# Redesigning a Minibinder Against Endoribonuclease L-PSP

The target is endoribonuclease L-PSP from Agaricomycetes; the sequence may be one domain of it.

Target sequence: MASVQKINSDENPKHTHILSHATKVPGLIFLSGQTPVGQDGKVVAGGIKEHTAQCITNLGNVLKAAGSSWENVVKVNVYLKNMDDFGSMNEVYEKLLPAPKPARTCIQAAKLPNDVDVEIEAIAAY

Starting binder, the first reference: GKSEMAGLSEADQARLKKFYSELLQESREKNPNASPEKKELLAQMEAAIKKGQPVEFNRLYAEFKQ

Every structure and every binding effect described here was computed, not measured.

## The N-terminal loop and the first helix

The first candidate carried two mutations, K2R and Y20W. In the reference, the binder's Lys2, in the N-terminal loop, formed a salt bridge with the target's Glu11, while Tyr20, on helix 1, only grazed the target's Ala53. The candidate ranked lower in predicted binding, so the reference stayed as it was. Neither new side chain was placed reliably by the model. Arginine keeps lysine's positive charge, so charge alone does not explain the result, and the two mutations cannot be separated.

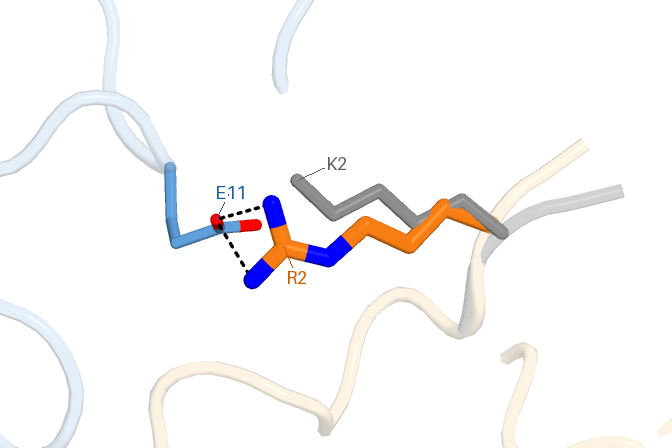
K2R on the binder, with the old side chain in gray, the new one in orange and the target's Glu11 in blue. Only one of the repeated predictions is pictured each time, with dashes for its possible hydrogen bonds; a bond that most other predictions lack is treated as absent in the text.

The next candidate combined A11V and R15Y, both on helix 1. Binder Ala11 was only marginally in contact with the target's Glu71. Arg15 did much more: it formed a salt bridge with Glu71, its side chain hydrogen-bonded to the backbone of the target's Leu96, and it packed against Pro98. Predicted binding was greatly reduced, and the reference was kept. The new contacts could not be modelled with confidence, but a likely contributor is that tyrosine has no positive charge to pair with Glu71.

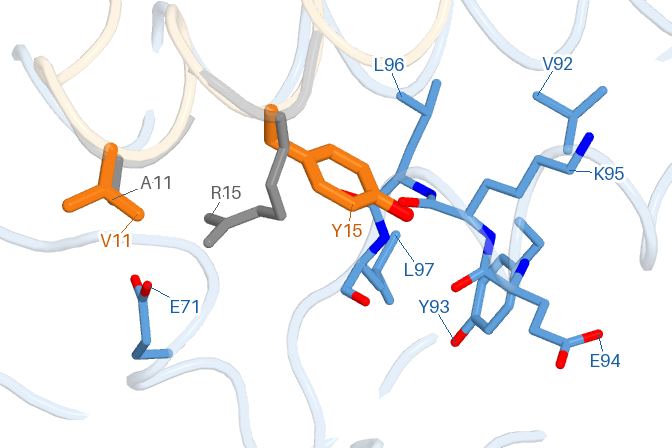
R15Y and A11V, laid onto the earlier design's pose, with the target's Glu71, Val92, Tyr93, Glu94, Lys95, Leu96 and Leu97.

## The third helix, beside Glu50

N58V was tested alone. Binder Asn58, on helix 3, lay against the target's Glu50. The predicted effect was negative, and the reference did not change. Valine's position was uncertain in the model. One plausible reason is polarity: asparagine's amide suits a charged neighbor such as Glu50 better than a purely hydrocarbon side chain does.

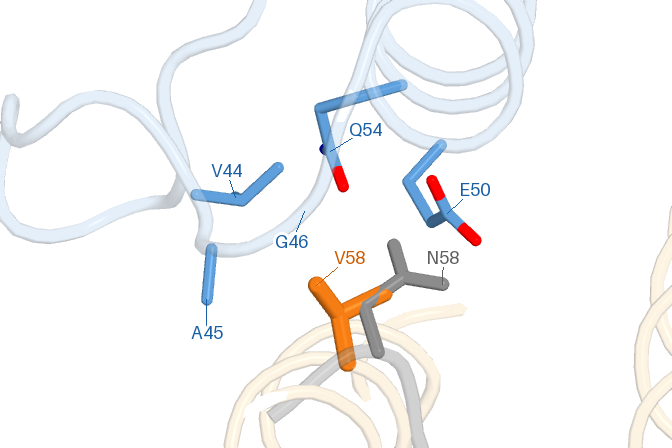
N58V on the binder, with the target's Val44, Ala45, Gly46, Glu50 and Gln54.

## The N-terminal loop and its neighbors

Another candidate paired K2M with L16Y. Lys2 still held its salt bridge with the target's Glu11, and Leu16, on helix 1, packed against the target's Thr57 and Leu96. This candidate scored below the reference, which was retained. No dependable contacts could be assigned to either new residue. Methionine cannot form a salt bridge, which may have contributed, though the larger, more polar tyrosine changed at the same time.

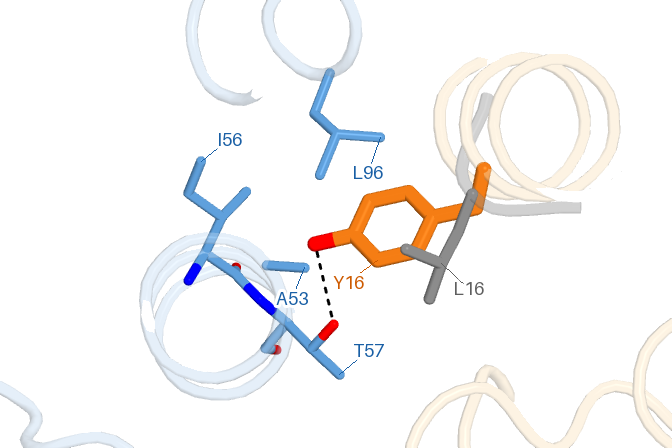
L16Y on the binder, with the target's Ala53, Ile56, Thr57 and Leu96.

A6K changed a single loop residue. Binder Ala6 came only slightly into contact with the target's Lys64. The candidate ranked higher and became the new reference, so Lys6 was carried forward. The new side chain reached the target's Glu11 and packed against it. Opposite charges probably make this a favorable pairing.

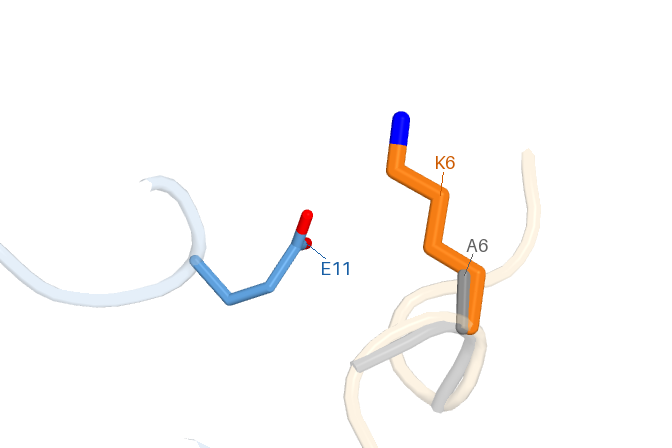
A6K on the binder, with the target's Glu11.

On that background came S9T and E40A. Ser9, in the same loop, made only slight contact with the target's Lys64; Glu40, on helix 2, had no steady contact with the target. Predicted binding was greatly improved, and both mutations entered the reference. Thr9 now packed against Lys64, perhaps because threonine carries one more methyl group than serine. Ala40 still touched nothing on the target. The contacts point toward S9T, but the two mutations were never tested apart.

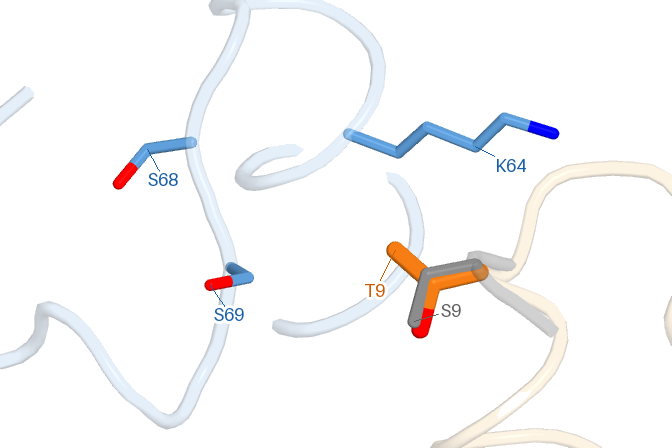
S9T on the binder, with the target's Lys64, Ser68 and Ser69.

## The charged and greasy faces of helix 1

D12Y and R15Q were introduced together. Binder Asp12 sat close to the target's Glu71, a pairing of like charges, while Arg15 kept its salt bridge with Glu71, its hydrogen bond to the Leu96 backbone and its packing on Pro98. The candidate ranked far lower, and the reference stood. The model gave no trustworthy placement for either replacement. Removing the like charge at position 12 did not rescue the design; glutamine's lack of a positive charge at position 15 may have outweighed it.

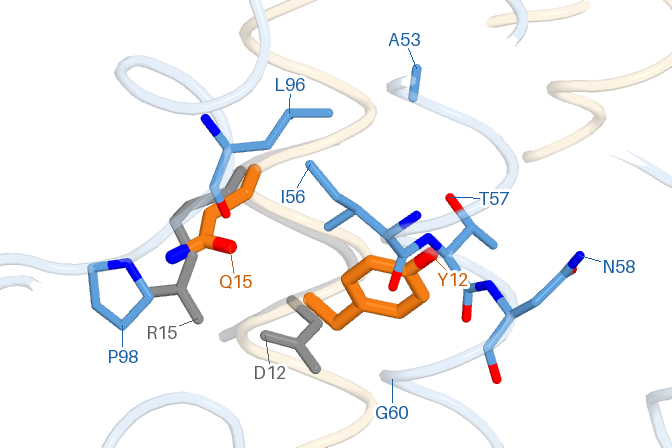
R15Q and D12Y, laid onto the earlier design's pose, with the target's Ala53, Ile56, Thr57, Asn58, Gly60, Leu96 and Pro98.

The following candidate joined R15K to F19H. Arg15 had the same three contacts as before, and binder Phe19 packed against the target's Val92, Lys95 and Leu96. The predicted effect was strongly negative, leaving the reference in place. Neither new side chain had a well-defined position. Lysine retains the positive charge, so loss of charge at position 15 cannot be the explanation here. Histidine is more polar than phenylalanine and may suit the greasy part of this contact less well, but the pair was not separated.

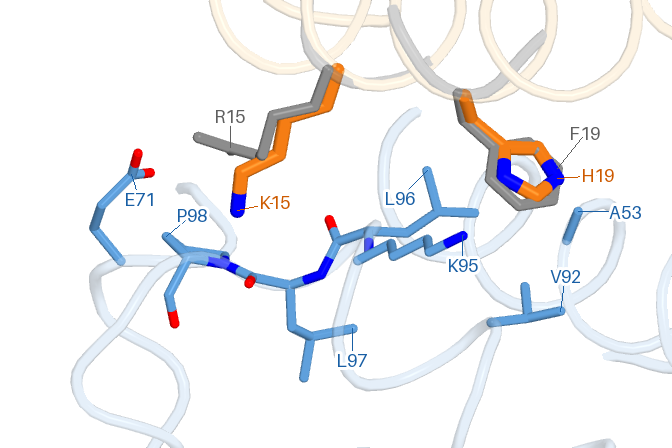
R15K and F19H, laid onto the earlier design's pose, with the target's Ala53, Glu71, Val92, Lys95, Leu96, Leu97 and Pro98.

K18A altered a helix 1 residue with no steady contact with the target. Predicted binding was essentially unchanged, and the reference was kept. Ala18 made no steady contact either. Elsewhere, the binder's Glu22 gained a salt bridge with the target's Lys95, yet this brought no visible predicted benefit. The neutral result fits a side chain that does not take part in the interface.

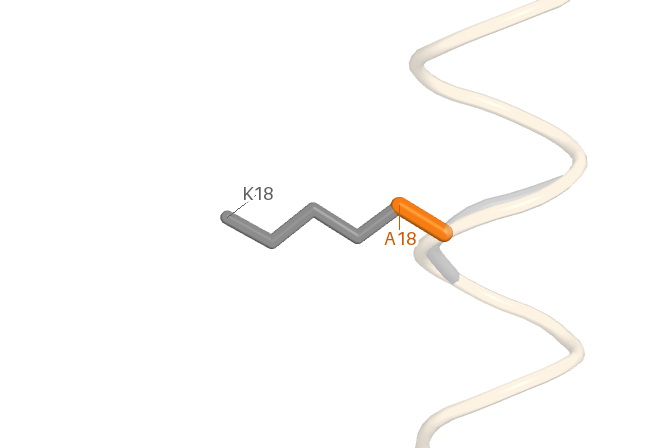
K18A on the binder; no target residue is close enough to be drawn.

## Where helices 1 and 3 approach the target

L23M and Y61L were combined. Leu23, on helix 1, had no steady contact with the target, whereas Tyr61, on helix 3, packed against the target's Glu50. This candidate scored above the reference and replaced it, carrying both mutations forward. Met23 and Leu61 each made only slight contact with Glu50, and the binder's Lys65 lost its salt bridge with that residue. In exchange, Phe19 now also packed against Ala53, Asn58 against Ala45, and Glu22 paired with Lys95. The gains may have offset the losses, but the contacts do not show which mutation was responsible.

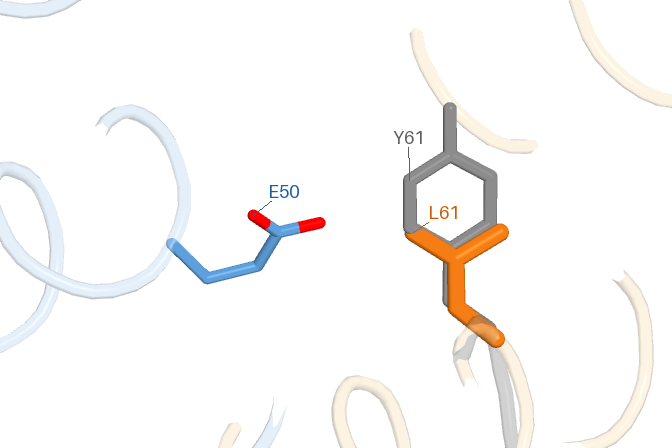
Y61L on the binder, with the target's Glu50.

Next, L16Y returned, this time with A62W. Leu16 packed against the target's Thr57 and Leu96, and Ala62, on helix 3, lightly touched Ala45. The candidate ranked far lower, so the reference remained. Neither aromatic side chain was confidently positioned. Both are much larger than the residues they replaced, and crowding is a reasonable suspicion.

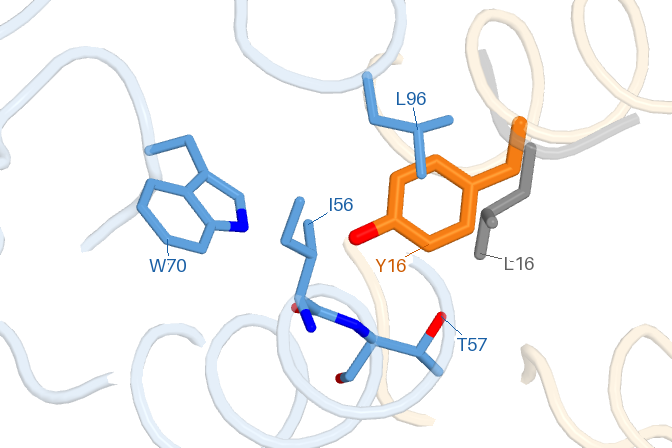
L16Y on the binder, with the target's Ile56, Thr57, Trp70 and Leu96.

N58I revisited helix 3 as a single mutation. Asn58 packed against the target's Ala45 and Glu50. Predicted binding was much reduced, and the reference held. Yet Ile58 kept both contacts and added Val44, so a longer list of contacts did not mean a better design. As with valine here, the loss of a polar group beside Glu50 may be the cost.

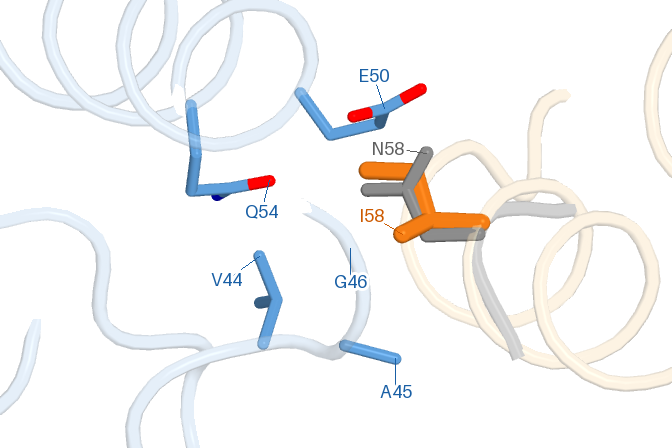
N58I on the binder, with the target's Val44, Ala45, Gly46, Glu50 and Gln54.

## Helix 2 and the remaining face of helix 1

A43E and K51R both fell on helix 2, where neither original residue steadily touched the target. The candidate ranked about level with the reference, which was not replaced. Glu43 and Arg51 also made no steady contact, consistent with positions outside the interface.

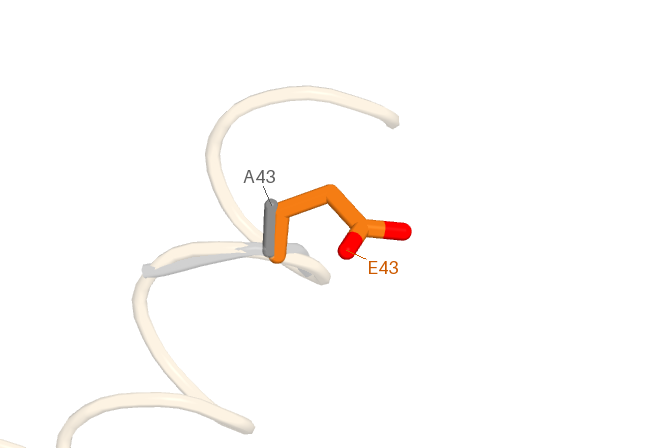
A43E on the binder; no target residue is close enough to be drawn.

L8F and F19Y affected two buried-looking contacts. Binder Leu8, in the loop, packed against the target's Thr57, Gly60 and Asn61, and its backbone hydrogen-bonded to Lys64. Phe19 packed against Ala53, Val92, Lys95 and Leu96. The predicted effect was strongly negative, and the reference persisted. The new contacts were not resolved with confidence. Phenylalanine is bulkier than leucine and tyrosine adds a polar hydroxyl; either change could have hurt.

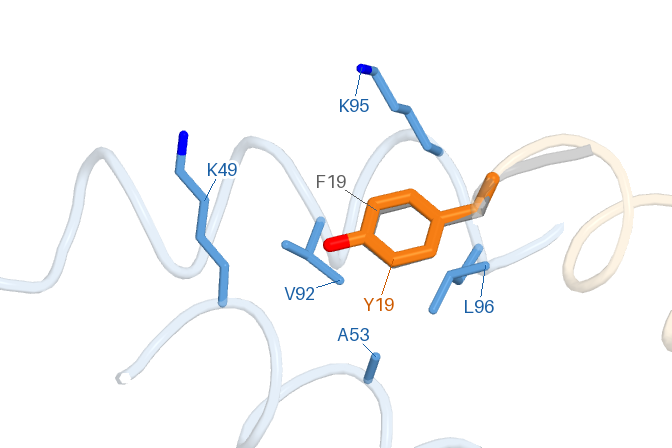
F19Y on the binder, with the target's Lys49, Ala53, Val92, Lys95 and Leu96.

L16F isolated position 16. Leu16 packed against the target's Thr57 and Leu96. The candidate scored far below the reference, which was retained. Phe16 kept those contacts and added Ile56, and the backbone of Lys6 gained a hydrogen bond to Lys64. However, Leu8 lost its packing on Asn61, and Thr9 lost its packing on Lys64. The larger ring probably disturbed the neighboring loop.

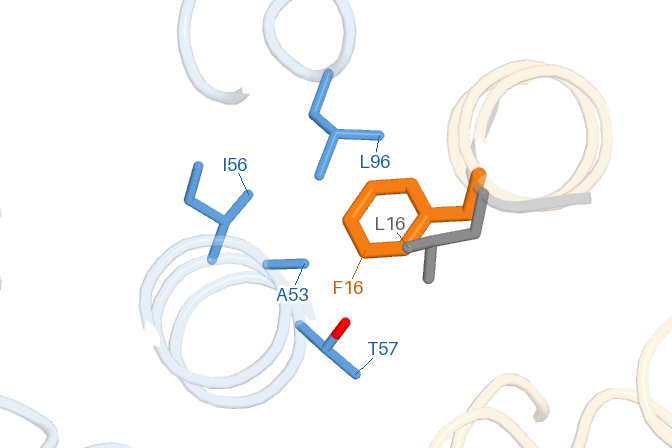
L16F on the binder, with the target's Ala53, Ile56, Thr57 and Leu96.

K18E reversed the charge at a helix 1 position without steady target contact. Predicted binding was again about the same, and the reference did not change. Glu18 touched nothing steadily, which fits the neutral result.

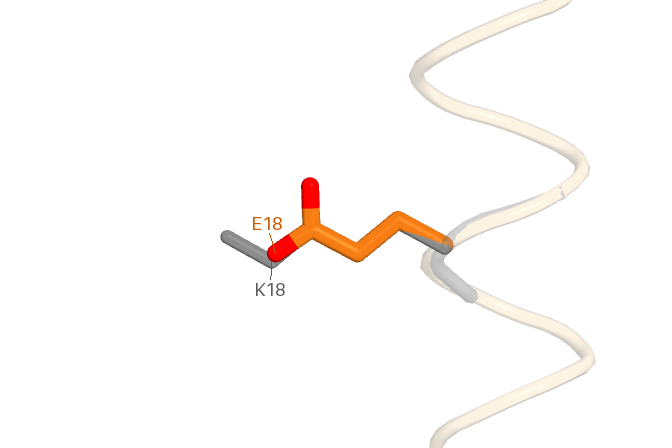
K18E on the binder; no target residue is close enough to be drawn.

## The assembled interface

The overall best design was therefore the reference carrying A6K, S9T, L23M, E40A and Y61L. It ranked far higher than the starting binder, and its interface was predicted with confidence. In it, Lys6 both packed against the target's Glu11 and formed a salt bridge with it.

Final binder: GKSEMKGLTEADQARLKKFYSEMLQESREKNPNASPEKKALLAQMEAAIKKGQPVEFNRLLAEFKQ

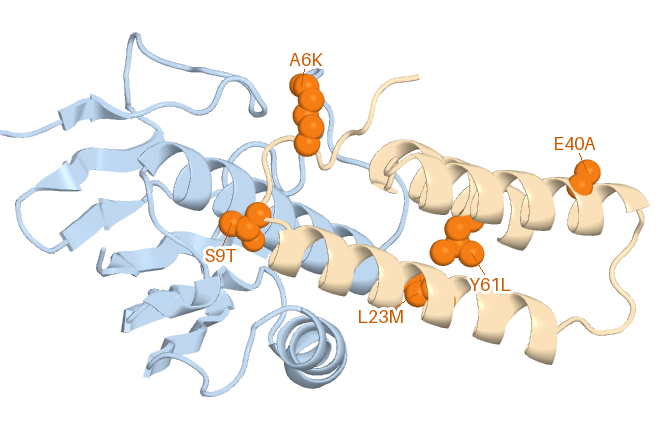
The whole final complex, with the target in pale blue, the binder in pale orange and the side chains that differ from the start as orange spheres.

## What this target wants from a binder

The predictions favor a positively charged residue in the loop facing the target's Glu11. Lys6 is the clearest case, since A6K was tested alone. Threonine at position 9, against Lys64, also looks favorable, although it arrived together with E40A.

On helix 1, they favor keeping Arg15 near Glu71, Leu96 and Pro98. Tyrosine, glutamine and lysine all accompanied large predicted losses there, but always beside another mutation. Position 16 favors leucine: phenylalanine alone was strongly unfavorable, and tyrosine fared poorly in both pairings. Phe19 appears to suit its mixed surface of Ala53, Val92, Lys95 and Leu96, and Leu8 its own pocket of contacts, though neither was tested alone.

On helix 3, a polar asparagine at position 58 is favored beside Glu50; valine and isoleucine, each tested alone, both ranked lower. Leucine at position 61 was accepted, but only alongside L23M.

What to avoid, then, is enlarging Leu16, making position 58 greasy, or judging a design by its number of contacts. Positions 18, 43 and 51 tolerated change with little predicted effect, so they offer freedom but little expected gain in binding.